The target is the divalent-cation tolerance protein CutA from Pseudomonadota.

Target sequence: MSTDYCVIYCTCPNQETAENLSALLLEKRLVACLNIVPNLSSHYIWQGKITKGEELLLVMKTKTSKLTQVEGLILEVHPYEFPEFIAMPIIYGNRQYLDWVNEVVD

Starting minibinder sequence: GPVDVDALSDEKLELLFYKIKNVMAMVNEGKPVAGRLGPFDWSLLQTDPELSRKAQRIVEDAPKISKAELYARVKSLLKDILKAQQ

Folding the sequences together gives this model.
């Protein structure tokens, strides 16, 4: 059983992108909070080769109903062609915390 | 289809300014900018020296100018990008 809330992961190539996305998403009330996790070592297969890079991770908490709007804003602003954007349902959370998320997210 | 830059809303222009800012951050870090996603080829901000300089100037001047002037400069850059990618 899941709630109406989700966690979203999105990687960013630099601090400026992470900060700009965070400010825009919070100003528009599309997420209740987010974490910028620095010093991400990303390892992936690109054009048949194992590749690595340095990135940051945005960890966002919001209503599942906002997913399309959050993705749309990120695609408009993010410098990557198709940024990593994945969402996971919150199956359980502290009731008062989730109530707060509901109040903040517009 | 072709975008009418002059019809873009202030909200859309603000988002496109942030896109320009984030792409220029990659350019300044020496990271490769991928080609076209949507109607604008953002890699031109890395590969075309005139467009790169214009974009960098917009980012640098943004805190010092009005929003109306910023959006006018963003429109001008977007038109230049469309011309260059033809």
């Amino acid at each position: 059983m899941s709630t109406d809330y989700c966690v979203i992961y999105c990687t960013c190539p630099n601090q400026e992108t992470a900060e700009n996305l965070s400010a825009l998403l919070l100003e528009k009330r599309l997420v209740a909070c987010l974490n910028i996790v620095p010093n991400l070592s990303s390892h992936y297969i690109w054009q048949g080769k194992i590749t690595k890079g340095e990135e940051l991770l945005l960890v966002m908490k919001t209503k599942t109903s906002k997913l399309t709007q959050v993705e749309g804003l990120i695609l408009e602003v993010h410098p990557y062609e198709f940024p990593e954007f994945i969402a996971m349902p919150i199956i359980y959370g502290n009731r008062q915390y989730l109530d707060w998320v509901n109040e903040v997210v517009d | 289809g072709p975008v009418d830059v002059d019809a873009l809303s202030d909200e859309k222009l603000e988002l496109l300014f942030y896109k320009i800012k984030n792409v220029m951050a990659m350019v300044n870090e020496g990271k490769p900018v991928a080609g076209r996603l949507g109607p604008f080829d953002w890699s031109l901000l890395q590969t075309d020296p005139e467009l790169s300089r214009k974009a960098q100037r917009i980012v640098e001047d943004a805190p010092k100018i009005s929003k109306a002037e910023l959006y006018a400069r963003v429109k001008s850059l977007l038109k230049d990008i469309l011309k260059a990618q033809q």

All structures and binding outcomes described here are computational predictions, and none has been measured.

## Variant 1

Together, E11K, K19V, K21R and R36M are expected to reduce affinity sharply relative to the starting design, which remains the baseline. In that design, the binder's Lys19, on helix 1, lies against target Val77 and His78 and hydrogen bonds to the His78 backbone. Lys21 meets target Glu16, while Glu11 and Arg36 only graze the surface. A valine side chain cannot donate a hydrogen bond, making K19V a plausible culprit, but the variant has no reliable bound model in which to check this.

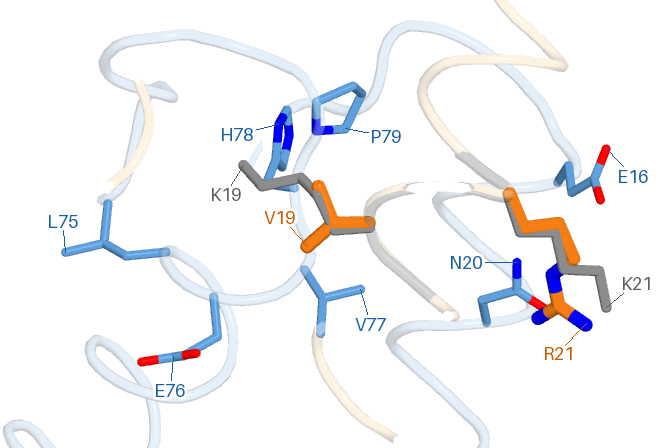
K19V and K21R laid onto the baseline pose near target Glu16, Val77 and His78, with old side chains gray, new ones orange and target residues blue. In every panel, a dashed line is a polar contact in that particular model; some don't hold up in repeat predictions, and the text doesn't count them.

## Variant 2

The combination of L15P, K21R, N22Q and A25N badly underperforms in silico, leaving the binder's placement uncertain. All four mutations fall in helix 1, where proline could distort the backbone as well as remove Leu15's contacts with target Glu76 and Val77. The binder's Asn22 normally hydrogen bonds to target Asn20 and the Val77 backbone, an arrangement the longer glutamine may not reproduce.

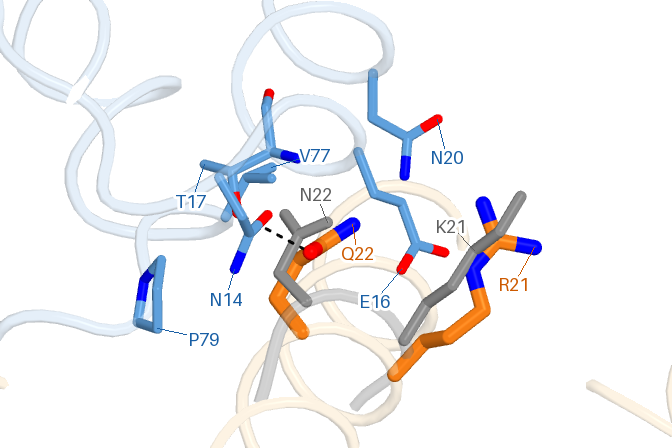
N22Q and K21R beside target Glu16, Thr17, Asn20, Val77 and Pro79.

## Variant 3

R73Q leaves predicted affinity about the same and is not kept. The position is on binder helix 4, and neither arginine nor glutamine makes lasting contact with CutA. Elsewhere, the binder's Leu37 picks up a contact with target Phe82, without evident benefit.

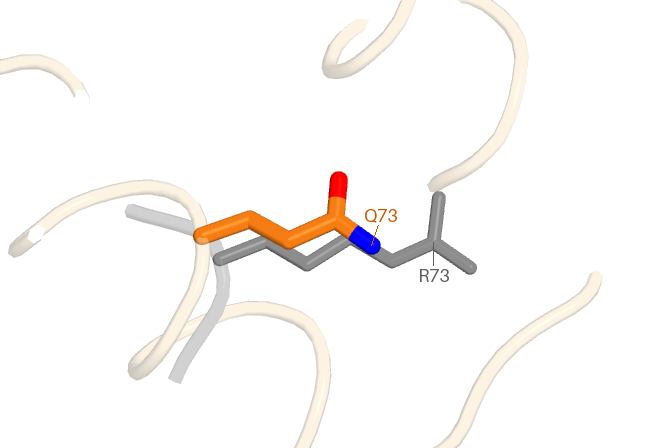
R73Q, with no target residue near enough to be drawn.

## Variant 4

With E11R, K12E, K19R and R36E, the design performs much like the baseline in silico, so the baseline stands. Reversing the charge of binder Lys12 removes its salt bridge to target Glu76. Arg19, however, still rests on target Val77 and hydrogen bonds to the backbones of Leu75, Glu76 and His78. A long, positive hydrogen bond donor seems acceptable at position 19, although gains and losses among these mutations may be cancelling.

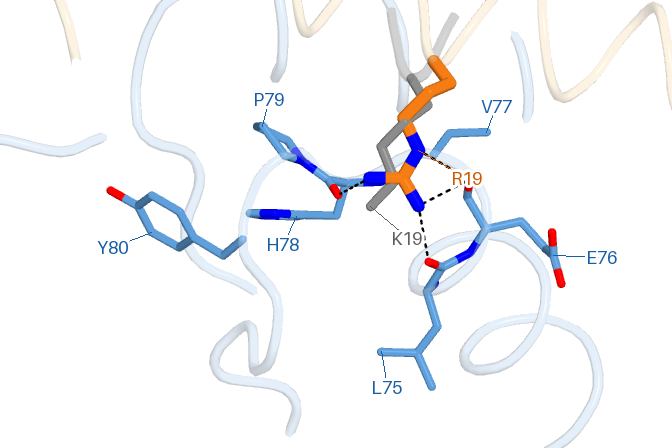
K19R alongside the target segment from Leu75 to Tyr80.

## Variant 5

Y18W, K19W, N22Q and A25Y bring a large predicted loss of affinity, and no dependable complex emerges. In the baseline, binder Tyr18 covers target Asn20, Leu24 and Val77, and the small Ala25 sits against target Glu16. Three larger aromatic side chains on this helical face may crowd the interface, while the hydrogen bonds of Lys19 and Asn22 are also put at risk.

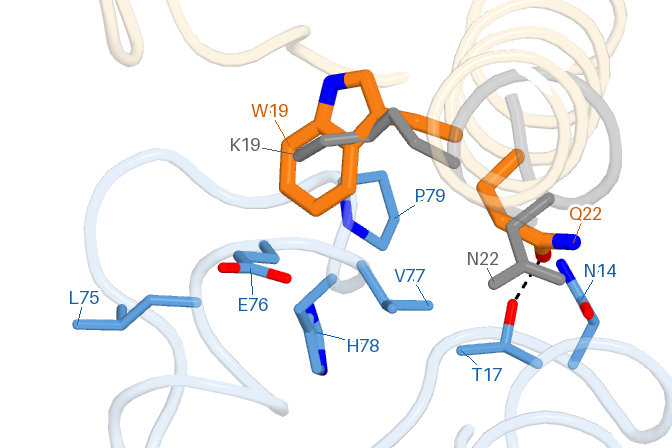
K19W and N22Q near target Thr17, Val77, His78 and Pro79.

## Variant 6

L37M makes no appreciable difference to modelled affinity and is set aside. Like leucine, methionine in this binder loop leans on target Glu81, and its backbone now adds a hydrogen bond to that residue. An extra hydrogen bond need not help, perhaps because it replaces similar bonds to water.

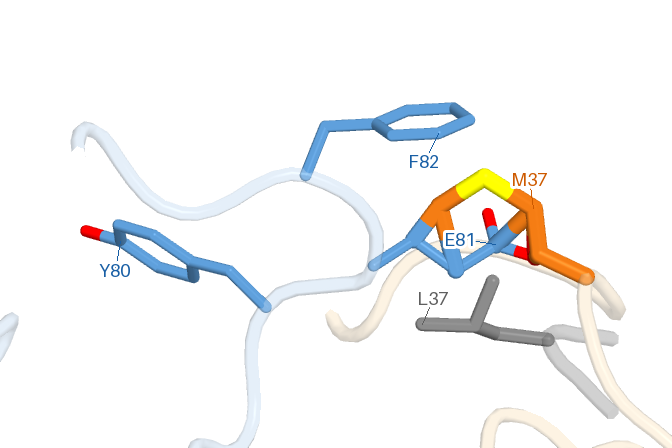
L37M next to target Tyr80, Glu81 and Phe82.

## Variant 7

The variant carrying L15A, K19V, E29K and R36K falls far below the baseline in silico and cannot be placed reliably on CutA. Binder Leu15 and Lys19 together cover target Glu76, Val77 and His78, where a helix gives way to a loop. Shortening both probably strips away much of that packing. K19V has now appeared in two large losses, though never alone.

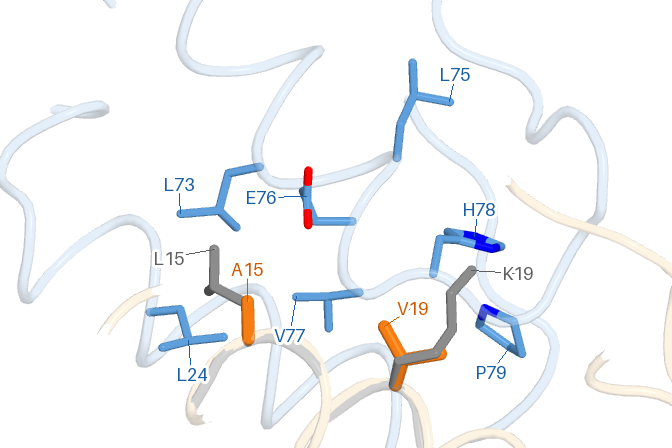
K19V and L15A superimposed on the baseline pose, near target Leu73, Glu76, Val77 and His78.

## Variant 8

L15I is expected to enhance affinity and becomes the new baseline. Leucine at this helix 1 position touches target Glu76 and Val77, whereas isoleucine contacts Lys28, Leu73 and Glu76, spanning two target helices. The side chains are equal in size, but isoleucine branches closer to the backbone, which may fit this surface better. Other contacts shift too: binder Lys21 meets target Asn20, and binder Glu14 comes close to the like-charged target Glu27.

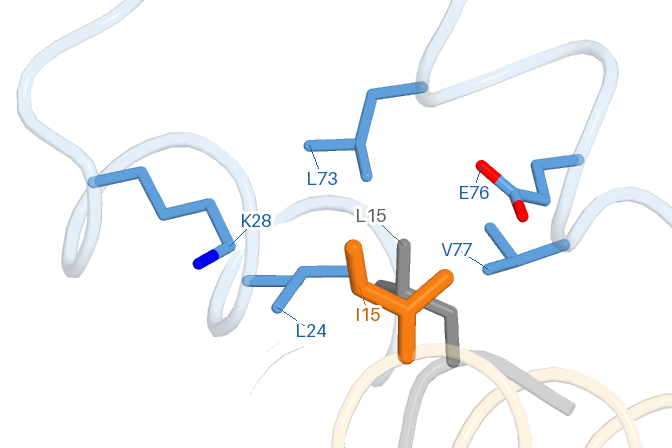
L15I among target Leu24, Lys28, Leu73, Glu76 and Val77.

## Variant 9

Combining I15L, M26A, K31I and L37V is expected to reduce affinity, so Ile15 stays. The restored leucine gains target Leu24 and Val77 but gives up Lys28. Binder Met26 had rested on target Pro13, Pro79 and Tyr80, a patch that alanine hardly reaches, and Ile31 cannot make lysine's hydrogen bond to the Pro13 backbone. Any of these losses could contribute.

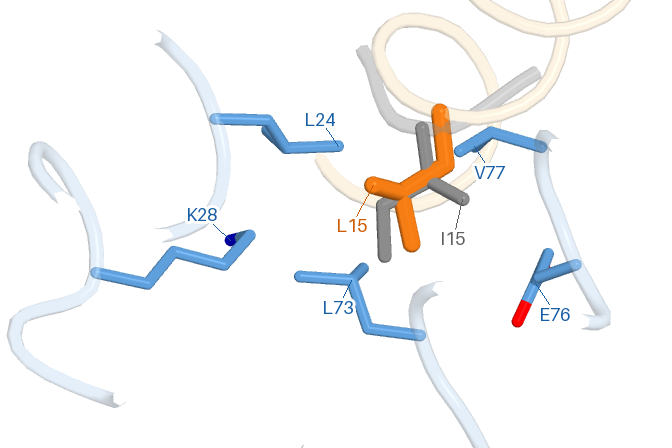
I15L with target Leu24, Lys28, Leu73, Glu76 and Val77.

## Variant 10

I15H underperforms the baseline in silico. Histidine touches target Lys28, Leu73 and Val77 and even hydrogen bonds to Glu76, so the contacts alone do not explain the decline. Reaching Lys28 is evidently not enough. A flat, polar ring may suit this partly hydrophobic site less well than isoleucine does.

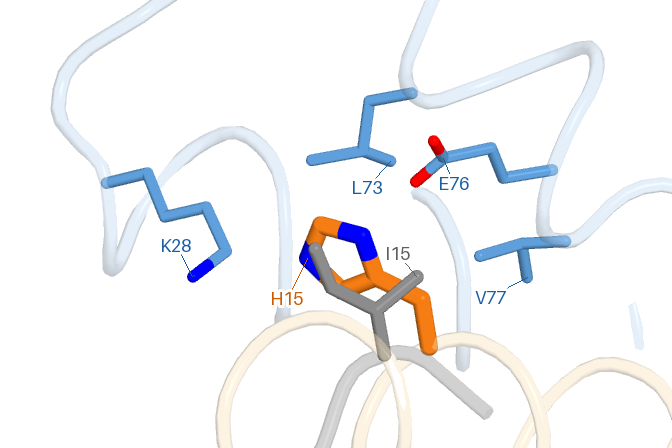
I15H facing target Lys28, Leu73, Glu76 and Val77.

## Variant 11

E29H outperforms the baseline in silico and is carried forward with L15I. At the end of binder helix 1, Glu29 had both touched and hydrogen bonded to target Asn14. Histidine keeps the packing but bonds to target Glu16 instead, plausibly because it is a better partner for an acidic side chain than another acid is. Meanwhile, binder Glu14 gains a salt bridge to target Lys28, and binder Lys31 loses its bond to the target's Pro13 backbone.

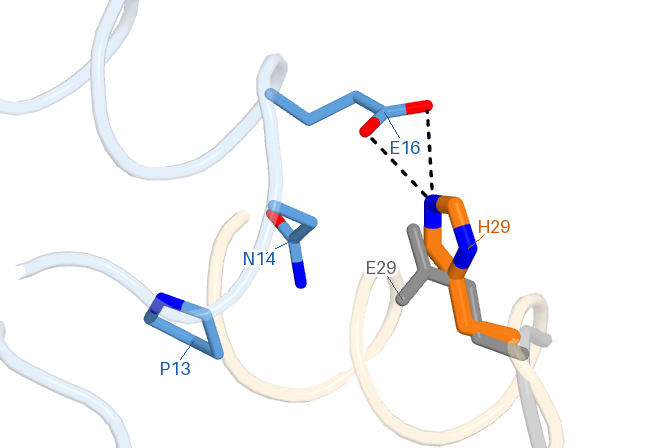
E29H beside target Pro13, Asn14 and Glu16.

## Variant 12

Predicted affinity drops steeply with E14S, K19Q, N22F and G35Y, and the bound arrangement is unresolved. In the baseline, binder Asn22 nestles against target Thr17 and Pro79 while bonding to Asn20 and the Val77 backbone. Phenylalanine is much bulkier and can make neither bond. The binder also loses the charges of Glu14 and Lys19, so N22F is only one possible cause.

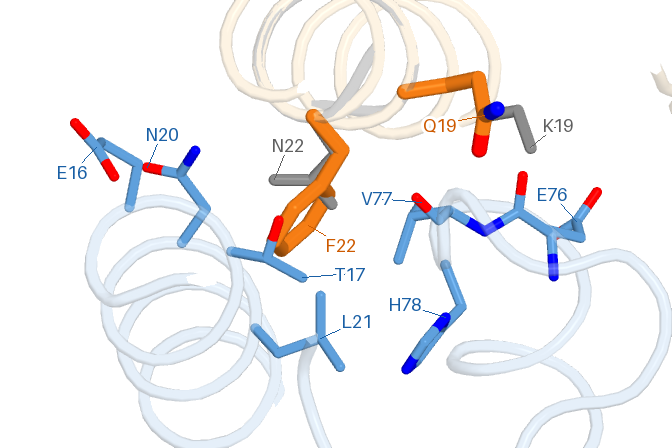
N22F and K19Q laid onto the baseline pose, near target Thr17, Asn20, Val77 and His78.

## Variant 13

E11D, E14N, L37K and E60A are jointly expected to enhance affinity, and all four join the baseline. On binder helix 1, Glu14 had paired with target Lys28 at the price of lying near target Glu27. The neutral asparagine hydrogen bonds to Glu27 instead, while Asp11 preserves the salt bridge that Glu11 made with Lys28. The binder's Lys37 only brushes target Glu81 and Phe82, and Ala60 on helix 3 makes no lasting contact. Relief of charge repulsion is a reasonable explanation, but no variant isolates it.

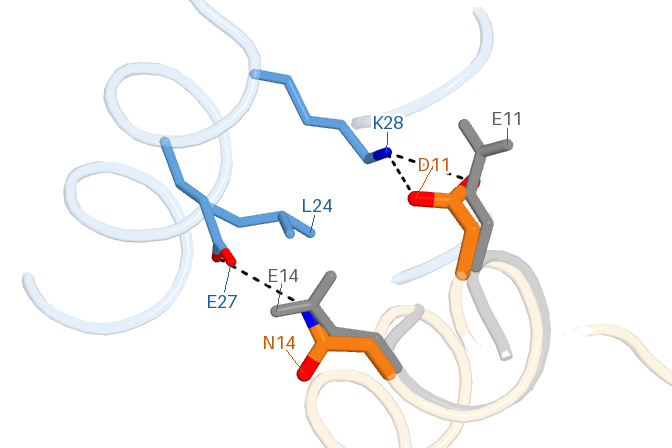
E14N and E11D opposite target Leu24, Glu27 and Lys28.

## Variant 14

A variant with I15Y, Y18D, K21H and H29S underperforms by a wide margin in silico and yields no trustworthy complex. Each mutation replaces a contacting residue on binder helix 1. Tyrosine may be too large for the Ile15 site, and Asp18 would put a charge where a ring had covered target Leu24. The hydrogen bonds from Lys21 to target Asn20 and from His29 to target Glu16 may also be lost.

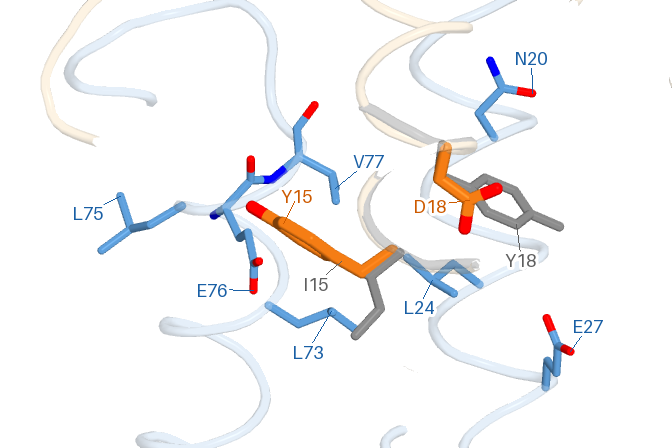
I15Y and Y18D superimposed on the baseline pose, near target Asn20, Leu24, Leu73 and Glu76.

## Variant 15

On its own, I15L is expected to reduce affinity, and the baseline keeps isoleucine. Leucine again reaches target Leu24 and Val77 while losing Lys28, and the hydrogen bond from the binder's Asn14 to target Glu27 disappears. This mirrors variant 8 in a different background and suggests that side chain shape here matters more than the breadth of hydrophobic contact.

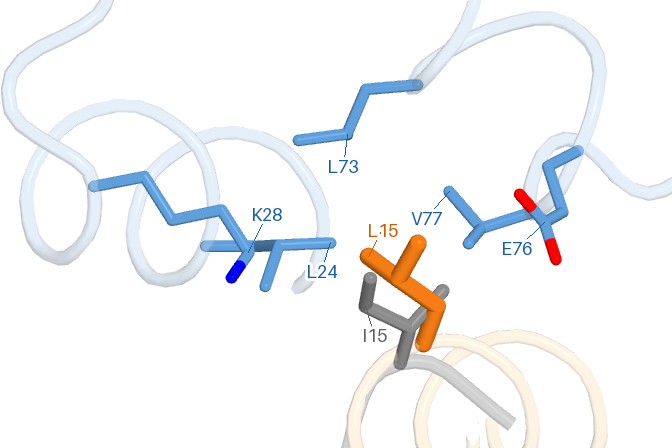
I15L surrounded by target Leu24, Lys28, Leu73, Glu76 and Val77.

## Variant 16

A34V is roughly neutral in silico and is not adopted. Alanine in this binder loop only skims target Pro79 and Glu81, while valine settles against Glu81. As with L37M, additional contact at this part of the target seems to count for little.

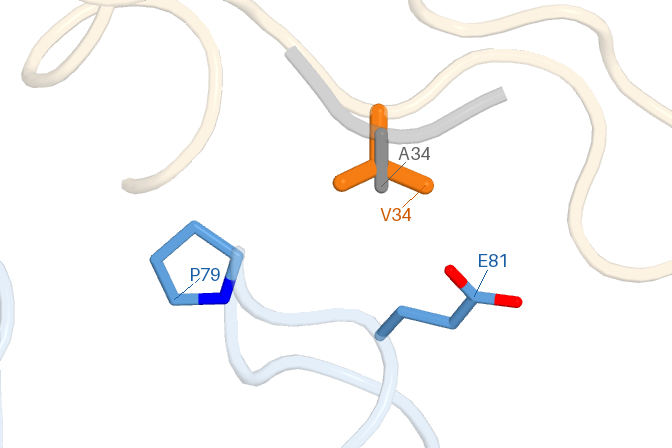
A34V near target Pro79 and Glu81.

## Variant 17

With K12R, expected affinity is essentially unchanged, so lysine is retained. Both side chains reach from binder helix 1 to form a salt bridge with target Glu76, and arginine's broader charged group appears to add nothing.

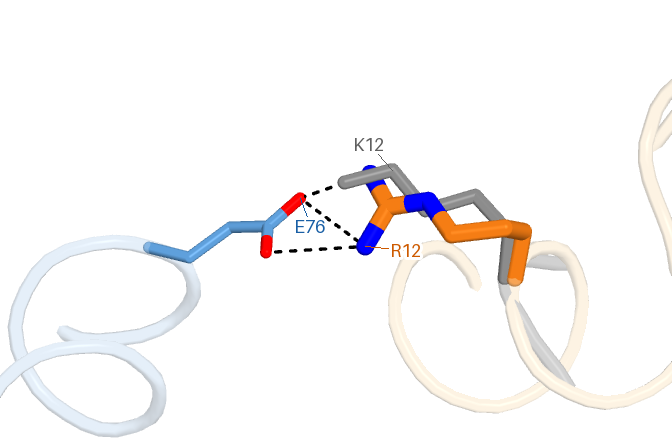
K12R opposite target Glu76.

## Variant 18

L16N performs on a par with the baseline in silico and is not carried forward. The binder's Leu16, on helix 1, only grazes target Glu76, and asparagine makes no persistent contact. The salt bridge from binder Lys12 to Glu76 also disappears, hinting, as in variant 4, that it is dispensable.

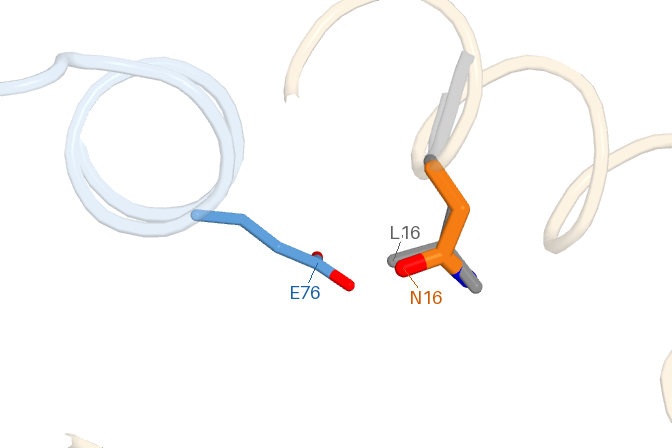
L16N near target Glu76.

## The resulting design

The best design overall is variant 13, which carries E11D, E14N, L15I, E29H, L37K and E60A. It far outperforms the starting design in silico, and its interface is predicted with confidence.

Final sequence: GPVDVDALSDDKLNILFYKIKNVMAMVNHGKPVAGRKGPFDWSLLQTDPELSRKAQRIVADAPKISKAELYARVKSLLKDILKAQQ

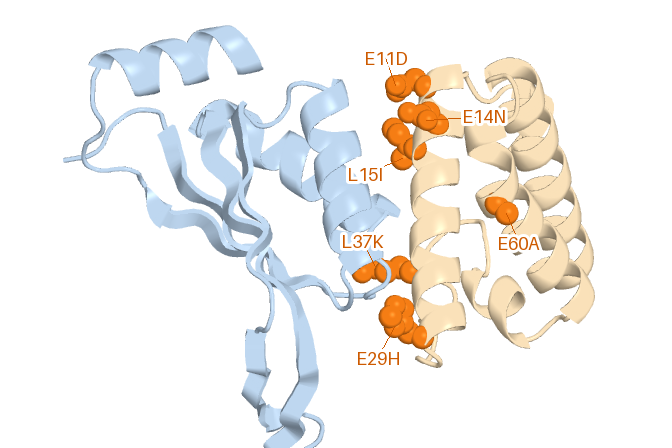
The whole final complex, with the target pale blue, the binder pale orange and side chains that differ from the start as orange spheres.

## What the predictions favor against CutA

The modelled interface rests on one face of binder helix 1. At its center, the predictions favor keeping Tyr18 over target Asn20 and Leu24, a long positive side chain at position 19 to reach the target's His78 backbone, and the compact Asn22 to bond with target Asn20 and the Val77 backbone. Every large predicted loss alters at least one of these three, though always alongside other mutations. Binder Lys21, Ala25 and Met26 extend the contact across target Asn20, Glu16, Pro13 and Pro79.

The clearest preferences come from single mutations. At position 15, isoleucine is favored over leucine and histidine against target Lys28, Leu73 and Glu76. At position 29, histidine is favored over glutamate beside target Asn14 and Glu16. Less directly, the predictions support a neutral polar residue at position 14, facing target Glu27, with an acid at position 11 to pair with target Lys28.

The changes tried at binder positions 12, 16, 34, 37 and 73 offer no predicted gain when made alone. The predictions argue against combinations that put proline in helix 1, shrink its packing residues, place a charge at position 18, or replace its central hydrogen bonding side chains with bulky aromatic rings.